Substitutions in an antibody Fv against a bacterial plasmid stabilization system protein

Target: MPQLIWTPAALQDIQRLYRFLAEKDLNSAKRAVATIRHSVNILAHQPQVGRPVEEMDTEFREWPIDFGNSGYIALYHFDGHTAVLLAVRHQSEAGY

Starting Fv: VH: QVQLVQSGAEVKKPGASVKVSCKAFGYTFTLFSIHWVRQAPGQGLEWVGWIKPGDGNTNYAQKFQGRVTMTRDTSISTAYMELSRLRSDDTAVYYCARSPLVDDDFDIWGQGTMVTVSS VL: DIQMTQSPSSVSASVGDRVTIACRASESIDTILNWYQQRPGKAPQLLIYAASILESGVPSRFSGSGSGTDFTLTINSLQPEDFATYYCQQISSSSLTFGGGTKLEIK

The predicted pose of the binder on its target:
């Protein structure tokens, strides 16, 4: 059964995204993290649901995450056995 | 194999201090918060505070301000809680717990450390 | 501090029963609430976070609902391993607080 592994970089991204929102609204920051954590759980069971990333190898995929009027994007890698969460960004951020 | 392993039971007299350790295994220690929660015999859970091992920042419940100190040693992935000026109503099992992505969801708990305060 | 009131303090039920446990916050905590299970002699274990999201590995017979001040934990079709004490916890404020617990006993 595929598992989802969180890299240190992805955990640091979550902390960065949390801090940005928490300075304005702590509850929104906590909801955002819960939403991201919940949304990426599908990758542990259906790792092929994400979209291929242009100009990357086919194992790299993106998973969009809705939050309010905006959202986040999770970059992950799936080699057929293990899904590895590499980065998370707000949809307004330029790249990874 | 993610786990938290705590130091052994302590028996103390009123007025003394106790220092409980919590050693982390199987994850990057500095990327998660460590919380301390206590439970008196037959009673509910009571939050004591947290430490963020990355920068050493702490936040203590008001009830424990001035009596509790939380520290860590990142070189051995260990968090500590020291409670001073002990009294009999500090008798409890003291747990450490990890927060996975924010400082509040306790997904991994230590086995608990019984601290008994009696004259 | 935000006070969390659990009810009932204890409940007796049989295997196969449906049980509902309530938790009330003294002020709105949005959905920023966790549920824990503690079996006798063991550390607590996270069941539900964000009021309604099951922690990985938690059986689907557990569910949580609510927002604002009123929250419930529901266990459908009780199993022998579900006889434990259940705690809610608010994490909306910087001073975290637990409910008083609900002990679920075998009838």
């Amino acid at each position: 059964m595929p598992q989802l592994i969180w890299t240190p970089a992805a955990l640091q991204d979550i902390q960065r995204l949390y801090r940005f929102l928490a300075e304005k609204d702590l509850n929104s920051a906590k909801r955002a993290v819960a939403t991201i954590r919940h949304s990426v759980n599908i990758l542990a069971h259906q790792p092929q649901v994400g979209r291929p990333v242009e100009e990357m190898d086919t194992e790299f995929r993106e998973w969009p995450i809705d939050f309010g009027n905006s959202g986040y994007i999770a970059l992950y890698h799936f080699d057929g056995h293990t899904a590895v969460l590499l980065a998370v960004r707000h949809q307004s951020e330029a790249g990874y | 194999q993610v786990q938290l392993v705590q130091s052994g039971a302590e028996v103390k007299k009123p007025g003394a201090s106790v220092k409980v350790s919590c050693k982390a295994f199987g994850y990057t220690f500095t990327l998660f918060s460590i919380h301390w929660v206590r439970q008196a015999p037959g009673q509910g859970l009571e939050w004591v505070g947290w430490i963020k091992p990355g920068d050493g920042n702490t936040n203590y419940a008001q009830k424990f301000q001035g009596r509790v100190t939380m520290t860590r040693d990142t070189s051995i992935s260990t968090a500590y809680m020291e409670l001073s000026r002990l009294r009999s109503d500090d008798t409890a099992v003291y747990y450490c717990a990890r927060s996975p992505l924010v400082d509040d969801d306790f997904d991994i708990w230590g086995q608990g450390t019984m601290v008994t305060v009696s004259s | 501090d935000i006070q969390m009131t659990q009810s009932p303090s204890s409940v007796s039920a049989s295997v196969g029963d449906r049980v509902t446990i309530a938790c009330r916050a003294s002020e709105s905590i949005d959905t920023i609430l966790n549920w824990y299970q503690q079996r006798p002699g063991k550390a607590p274990q996270l069941l539900i976070y964000a009021a309604s999201i099951l922690e990985s590995g938690v059986p689907s017979r557990f569910s949580g609902s609510g927002s604002g001040t009123d929250f419930t934990l529901t266990i459908n079709s009780l199993q022998p391993e579900d006889f434990a004490t259940y705690y809610c916890q608010q994490i909306s404020s910087s001073s975290l607080t637990f409910g008083g617990g609900t002990k679920l006993e075998i009838k």

The site on this plasmid stabilization protein covers two helical stretches, P8 to Y18 and N27 to N41. Target residues have no prefix. Binder residues take H: (heavy) or L: (light) and are numbered sequentially along each chain. All structures and binding outcomes here come from computation, not measurement.

At the start, H:L31 and H:F32 sit against target L11, while H:L101 and H:V102 cover I14, Y18 and V33. The light chain lies along N27 to H38, and acidic residues from both chains pair with K30, R31 and R37. This design is the current lead until a mutant beats it.

1. L:D30N + L:I32E on the target: a large predicted impairment. In CDR-L1, L:D30 forms a salt bridge with R31 and L:I32 rests against N27 and K30. The mutant removes the first charge and puts an acid in place of the hydrophobic contact. It cannot be placed reliably, and the pair alone does not show which substitution is responsible.

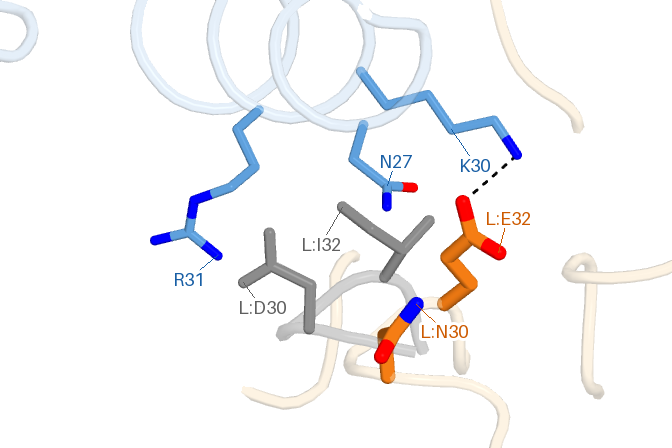
L:D30N + L:I32E near N27, K30 and R31, with old side chains gray, new ones orange and target residues blue. Throughout, dashed lines are the polar contacts of just the one model drawn; some don't hold up in repeat predictions, and the text doesn't count them.

2. Between the current lead and L:I32V + L:Y49I, the better predicted binder is the current lead. Valine shortens the side chain facing N27 and K30, and isoleucine replaces a framework ring lying on A34 and R37. Reduced packing is a plausible cause, but the mutant's pose is too uncertain to confirm it.

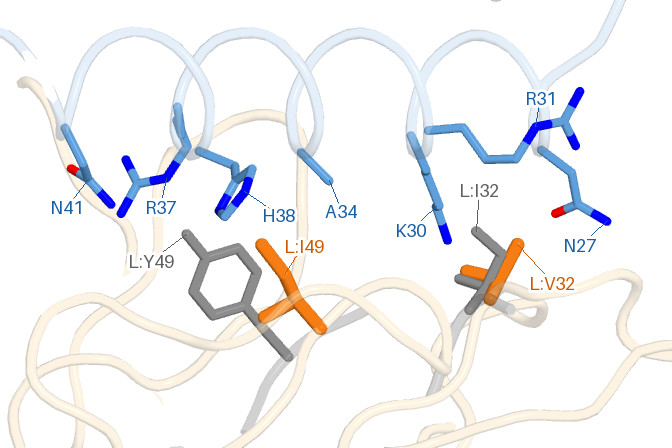
L:I32V + L:Y49I near target N27, K30, A34 and R37.

3. Per the model, H:P100L probably boosts affinity greatly. This CDR-H3 proline only grazes L11 and R37, whereas leucine settles against L11, I14 and Q15, with a backbone hydrogen bond to Q15. Nearby, H:L101 takes over Y18 from H:V102, and H:D103 engages Y18 and K30. Added nonpolar surface and a freer backbone may both help. The mutant becomes the current lead.

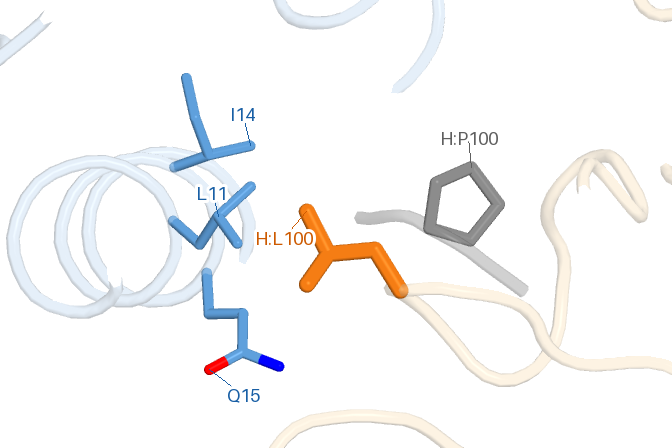
H:P100L near target L11, I14 and Q15, with the old binder laid onto the new pose.

4. Introducing H:D103T leaves predicted affinity about unchanged. The CDR-H3 aspartate hydrogen-bonds to Y18 and lies against K30 in a salt bridge; threonine offers just a hydrogen bond to K30. The charge here seems dispensable, but the current lead stays.

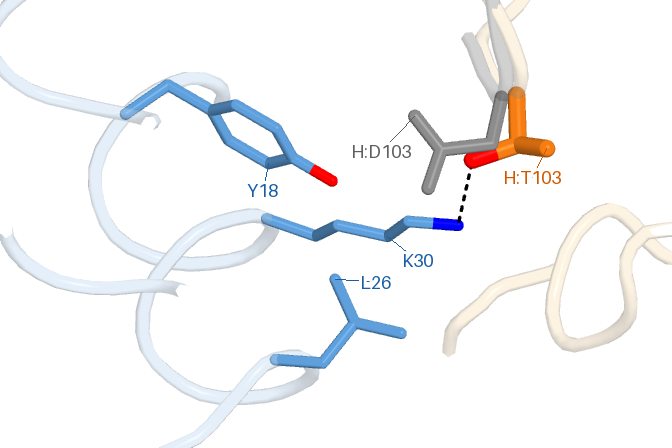
H:D103T near target Y18, L26 and K30.

5. With H:L101G + L:S92T, the binder is predicted to underperform the current lead badly. Glycine removes the CDR-H3 side chain touching Q15, Y18 and V33, and may loosen the loop. L:S92, in CDR-L3, only brushes L26, N27 and K30. That makes glycine the likelier suspect, though the effects are not separated and no reliable pose emerges.

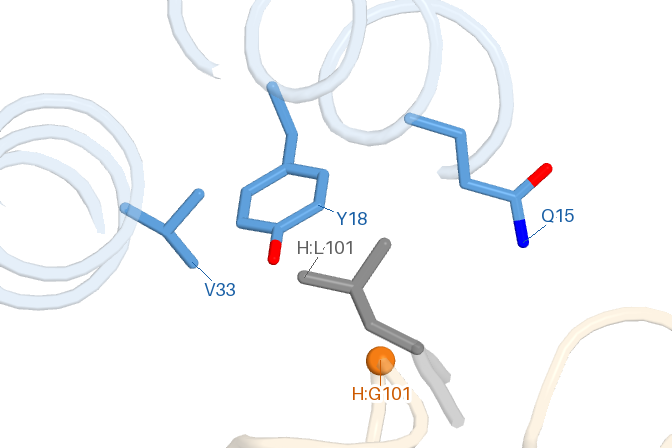
H:L101G near target Q15, Y18 and V33.

6. L:I53N on the target: a predicted impairment. Both residues contact H38 from CDR-L2, but asparagine presumably offers the ring less nonpolar surface. CDR-H3 contacts change too: H:L101 loses Y18 and V33, while H:V102 picks up Q15 and Y18.

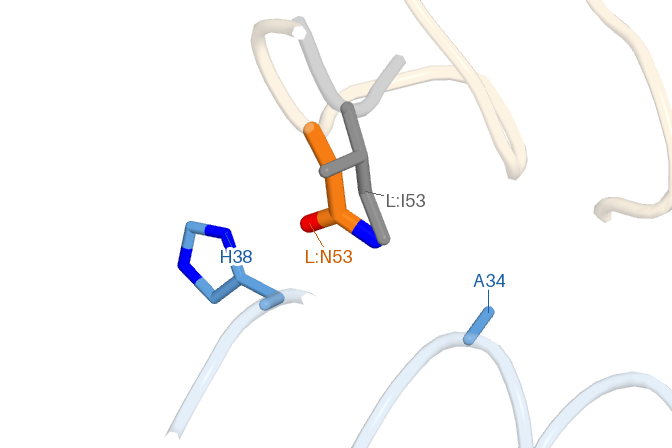
L:I53N near target A34 and H38.

7. Of the current lead and the L:S92Y mutant, the current lead is expected to bind better. Serine lies at the fringe of L26, N27 and K30, and tyrosine gains a backbone hydrogen bond to K30. The contacts do not explain the decline.

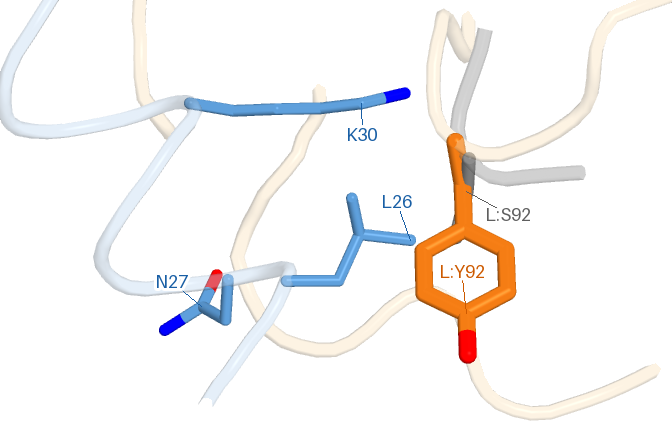
L:S92Y near target L26, N27 and K30.

8. Per the model, H:L31V probably makes little difference to affinity. The CDR-H1 leucine touches P8, L11 and Q12 and has a backbone hydrogen bond to Q15. Valine keeps only L11, which suggests a small aliphatic contact there is enough. Leucine stays in the current lead.

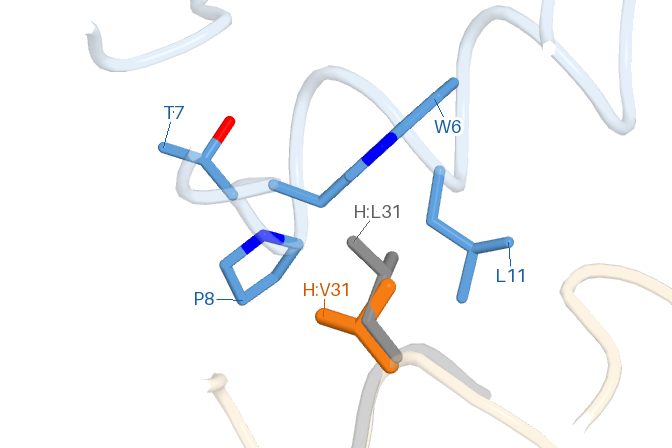
H:L31V near target W6, P8 and L11, with the old binder laid onto the new pose.

9. Introducing H:L101S sharply decreases predicted affinity. Leucine spans Q15, Y18 and V33, while serine scarcely reaches Q15. A short polar side chain probably leaves this largely hydrophobic patch poorly covered, which also fits the glycine in mutant 5.

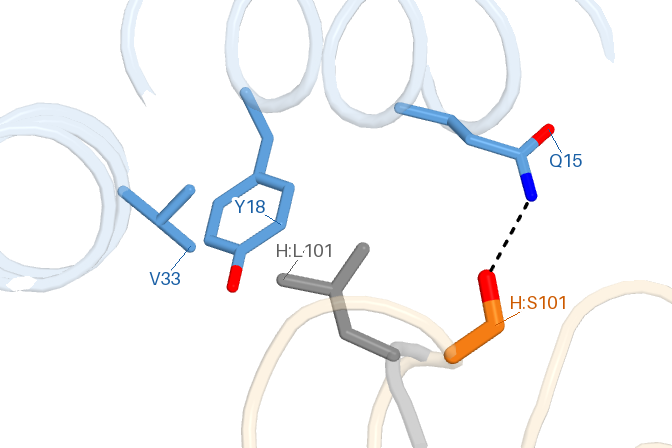
H:L101S near target Q15, Y18 and V33.

10. With L:D30N alone, the binder falls far below the current lead in the prediction. The R31 salt bridge disappears, leaving a glancing contact with N27, and H:L101 loses Y18 and V33. Asparagine is about the size of aspartate, so charge is probably what matters. This substitution could by itself account for mutant 1.

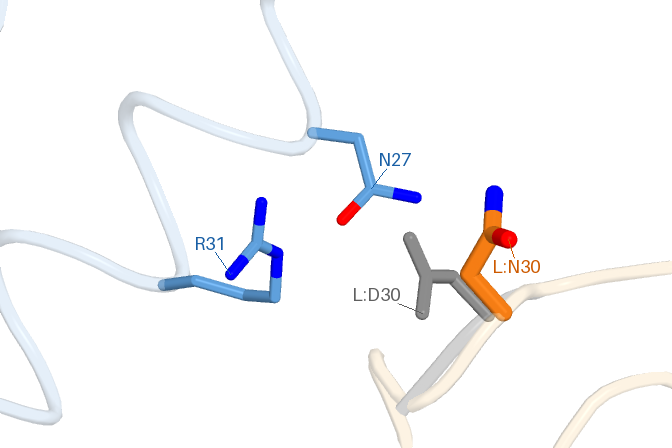
L:D30N near target N27 and R31.

11. H:L31F on the target: a large computed impairment. Phenylalanine keeps P8 and L11 and reaches W6, but gives up Q12 and the hydrogen bond to Q15. Valine loses those without penalty, so the ring's bulk or shape is the likelier problem.

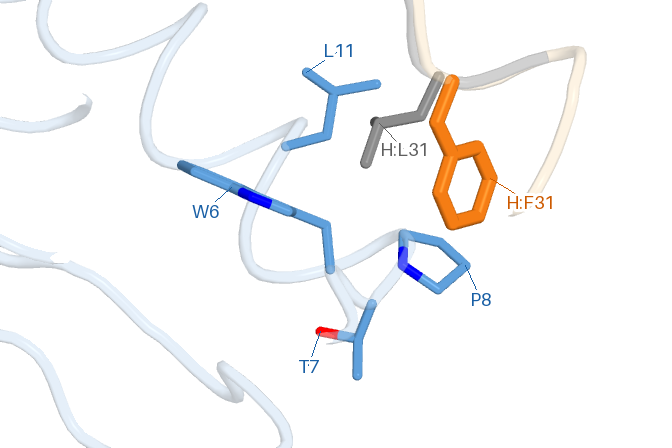
H:L31F near target W6, P8 and L11, with the old binder laid onto the new pose.

12. Between the current lead and L:Y49H, the prediction favors the current lead by a wide margin. Tyrosine covers A34 and R37, while histidine holds only A34. The pose shifts, taking H:L100 off L11 and H:L101 off Y18 and V33. The larger ring may help seat the whole Fv.

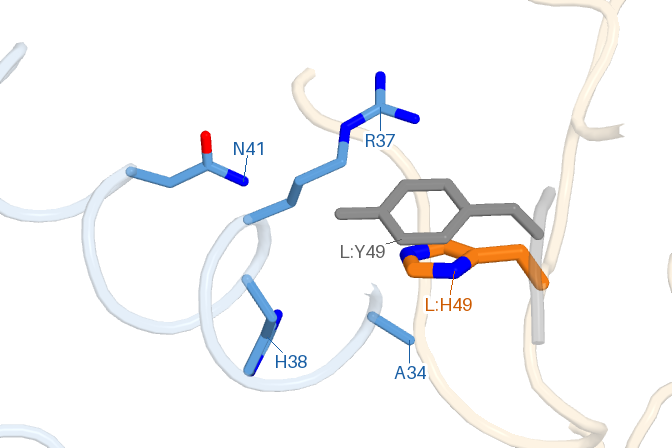
L:Y49H near target A34, R37, H38 and N41.

13. Per the model, L:I53Y probably boosts affinity. Isoleucine meets only H38, whereas tyrosine covers A34 as well, and L:Y49 gains a hydrogen bond to the H38 backbone. A broad ring seems to suit the space over the small alanine beside the histidine. This mutant becomes the current lead.

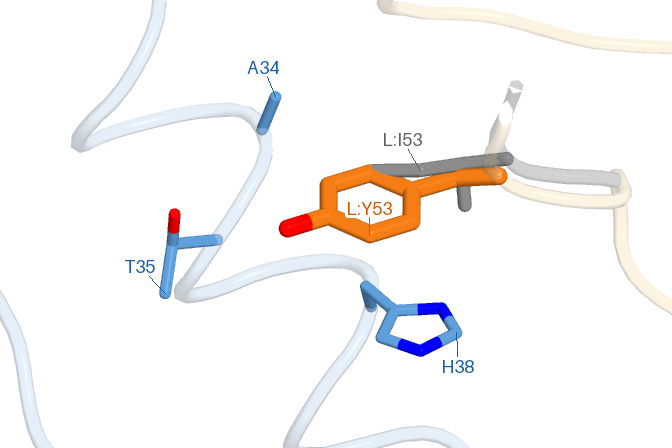
L:I53Y near target A34, T35 and H38.

14. Introducing H:F32Y + L:Y53R greatly decreases predicted affinity. In CDR-H1, either ring touches L11. Arginine keeps H38 and hydrogen-bonds to T35, but loses A34 and brings positive charge to an already basic helix. That may be the cost, although the added hydroxyl on H:Y32 cannot be ruled out.

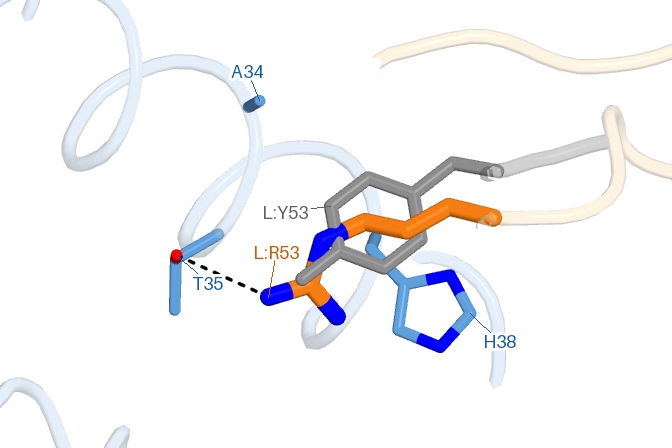
L:Y53R near target A34, T35 and H38.

15. With L:I32F + L:S92T, the binder is predicted to outperform the current lead. L:I32 at this stage touches only K30, while phenylalanine spreads across N27, K30 and R31, plausibly using the nonpolar stems of the basic side chains. Serine and threonine both make a backbone hydrogen bond to K30. Elsewhere, H:V102 gains Q15, Y18 and V33, H:L31 loses Q12 and Q15, and H:L100 loses L11. Neither substitution is tested alone, and both are carried forward.

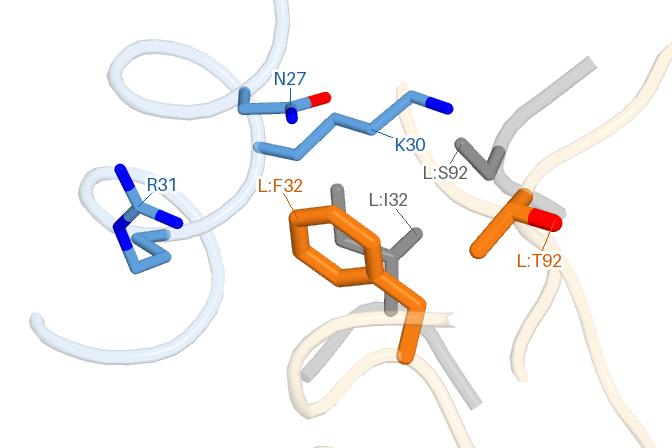
L:I32F + L:S92T near target N27, K30 and R31.

16. H:L31Y on the target: a predicted impairment. Tyrosine retains leucine's contacts with P8 and L11 and adds a hydrogen bond to Q12, so the contacts alone do not account for the loss. Together with mutant 11, it suggests that aromatic rings fit poorly here.

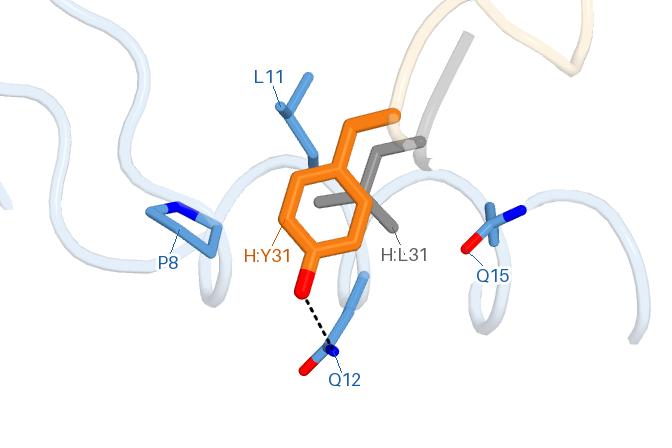
H:L31Y near target P8, L11, Q12 and Q15.

The best design overall carries H:P100L + L:I32F + L:I53Y + L:S92T. Its interface is confidently modelled, and it is predicted to bind far better than the start.

Final Fv: VH: QVQLVQSGAEVKKPGASVKVSCKAFGYTFTLFSIHWVRQAPGQGLEWVGWIKPGDGNTNYAQKFQGRVTMTRDTSISTAYMELSRLRSDDTAVYYCARSLLVDDDFDIWGQGTMVTVSS VL: DIQMTQSPSSVSASVGDRVTIACRASESIDTFLNWYQQRPGKAPQLLIYAASYLESGVPSRFSGSGSGTDFTLTINSLQPEDFATYYCQQITSSSLTFGGGTKLEIK

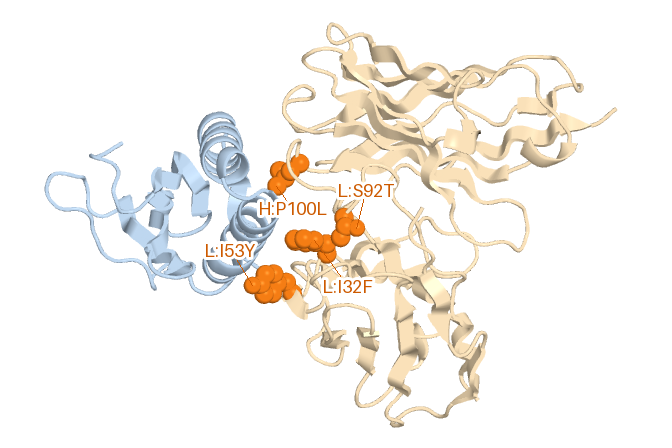
The final complex, with the target pale blue, the binder pale orange and side chains that differ from the start as orange spheres.

Along the target's basic helix, the predictions favor acids and aromatic rings. Keep L:D30 opposite R31, and tyrosines at L:49 and L:53 over A34, R37 and H38. L:F32 and L:T92 are favored as a pair around K30. H:D105 and L:E55 form salt bridges with R37 but are never varied, while H:D103 tolerates threonine.

Around L11, Y18 and V33, the predictions favor aliphatic side chains: leucine or valine at H:31, and leucine at H:100 and H:101. Those CDR-H3 leucines are not among the final model's main contacts, where H:V102 covers Y18 and V33 and H:F32 joins H:L31 on L11, so part of their role may be to shape the loop.

The predictions argue against neutralizing L:D30, aromatic rings at H:31, a small polar residue at H:101, histidine at L:49, tyrosine at L:92, and asparagine or possibly arginine at L:53. An extra hydrogen bond is not by itself a sign of better predicted binding.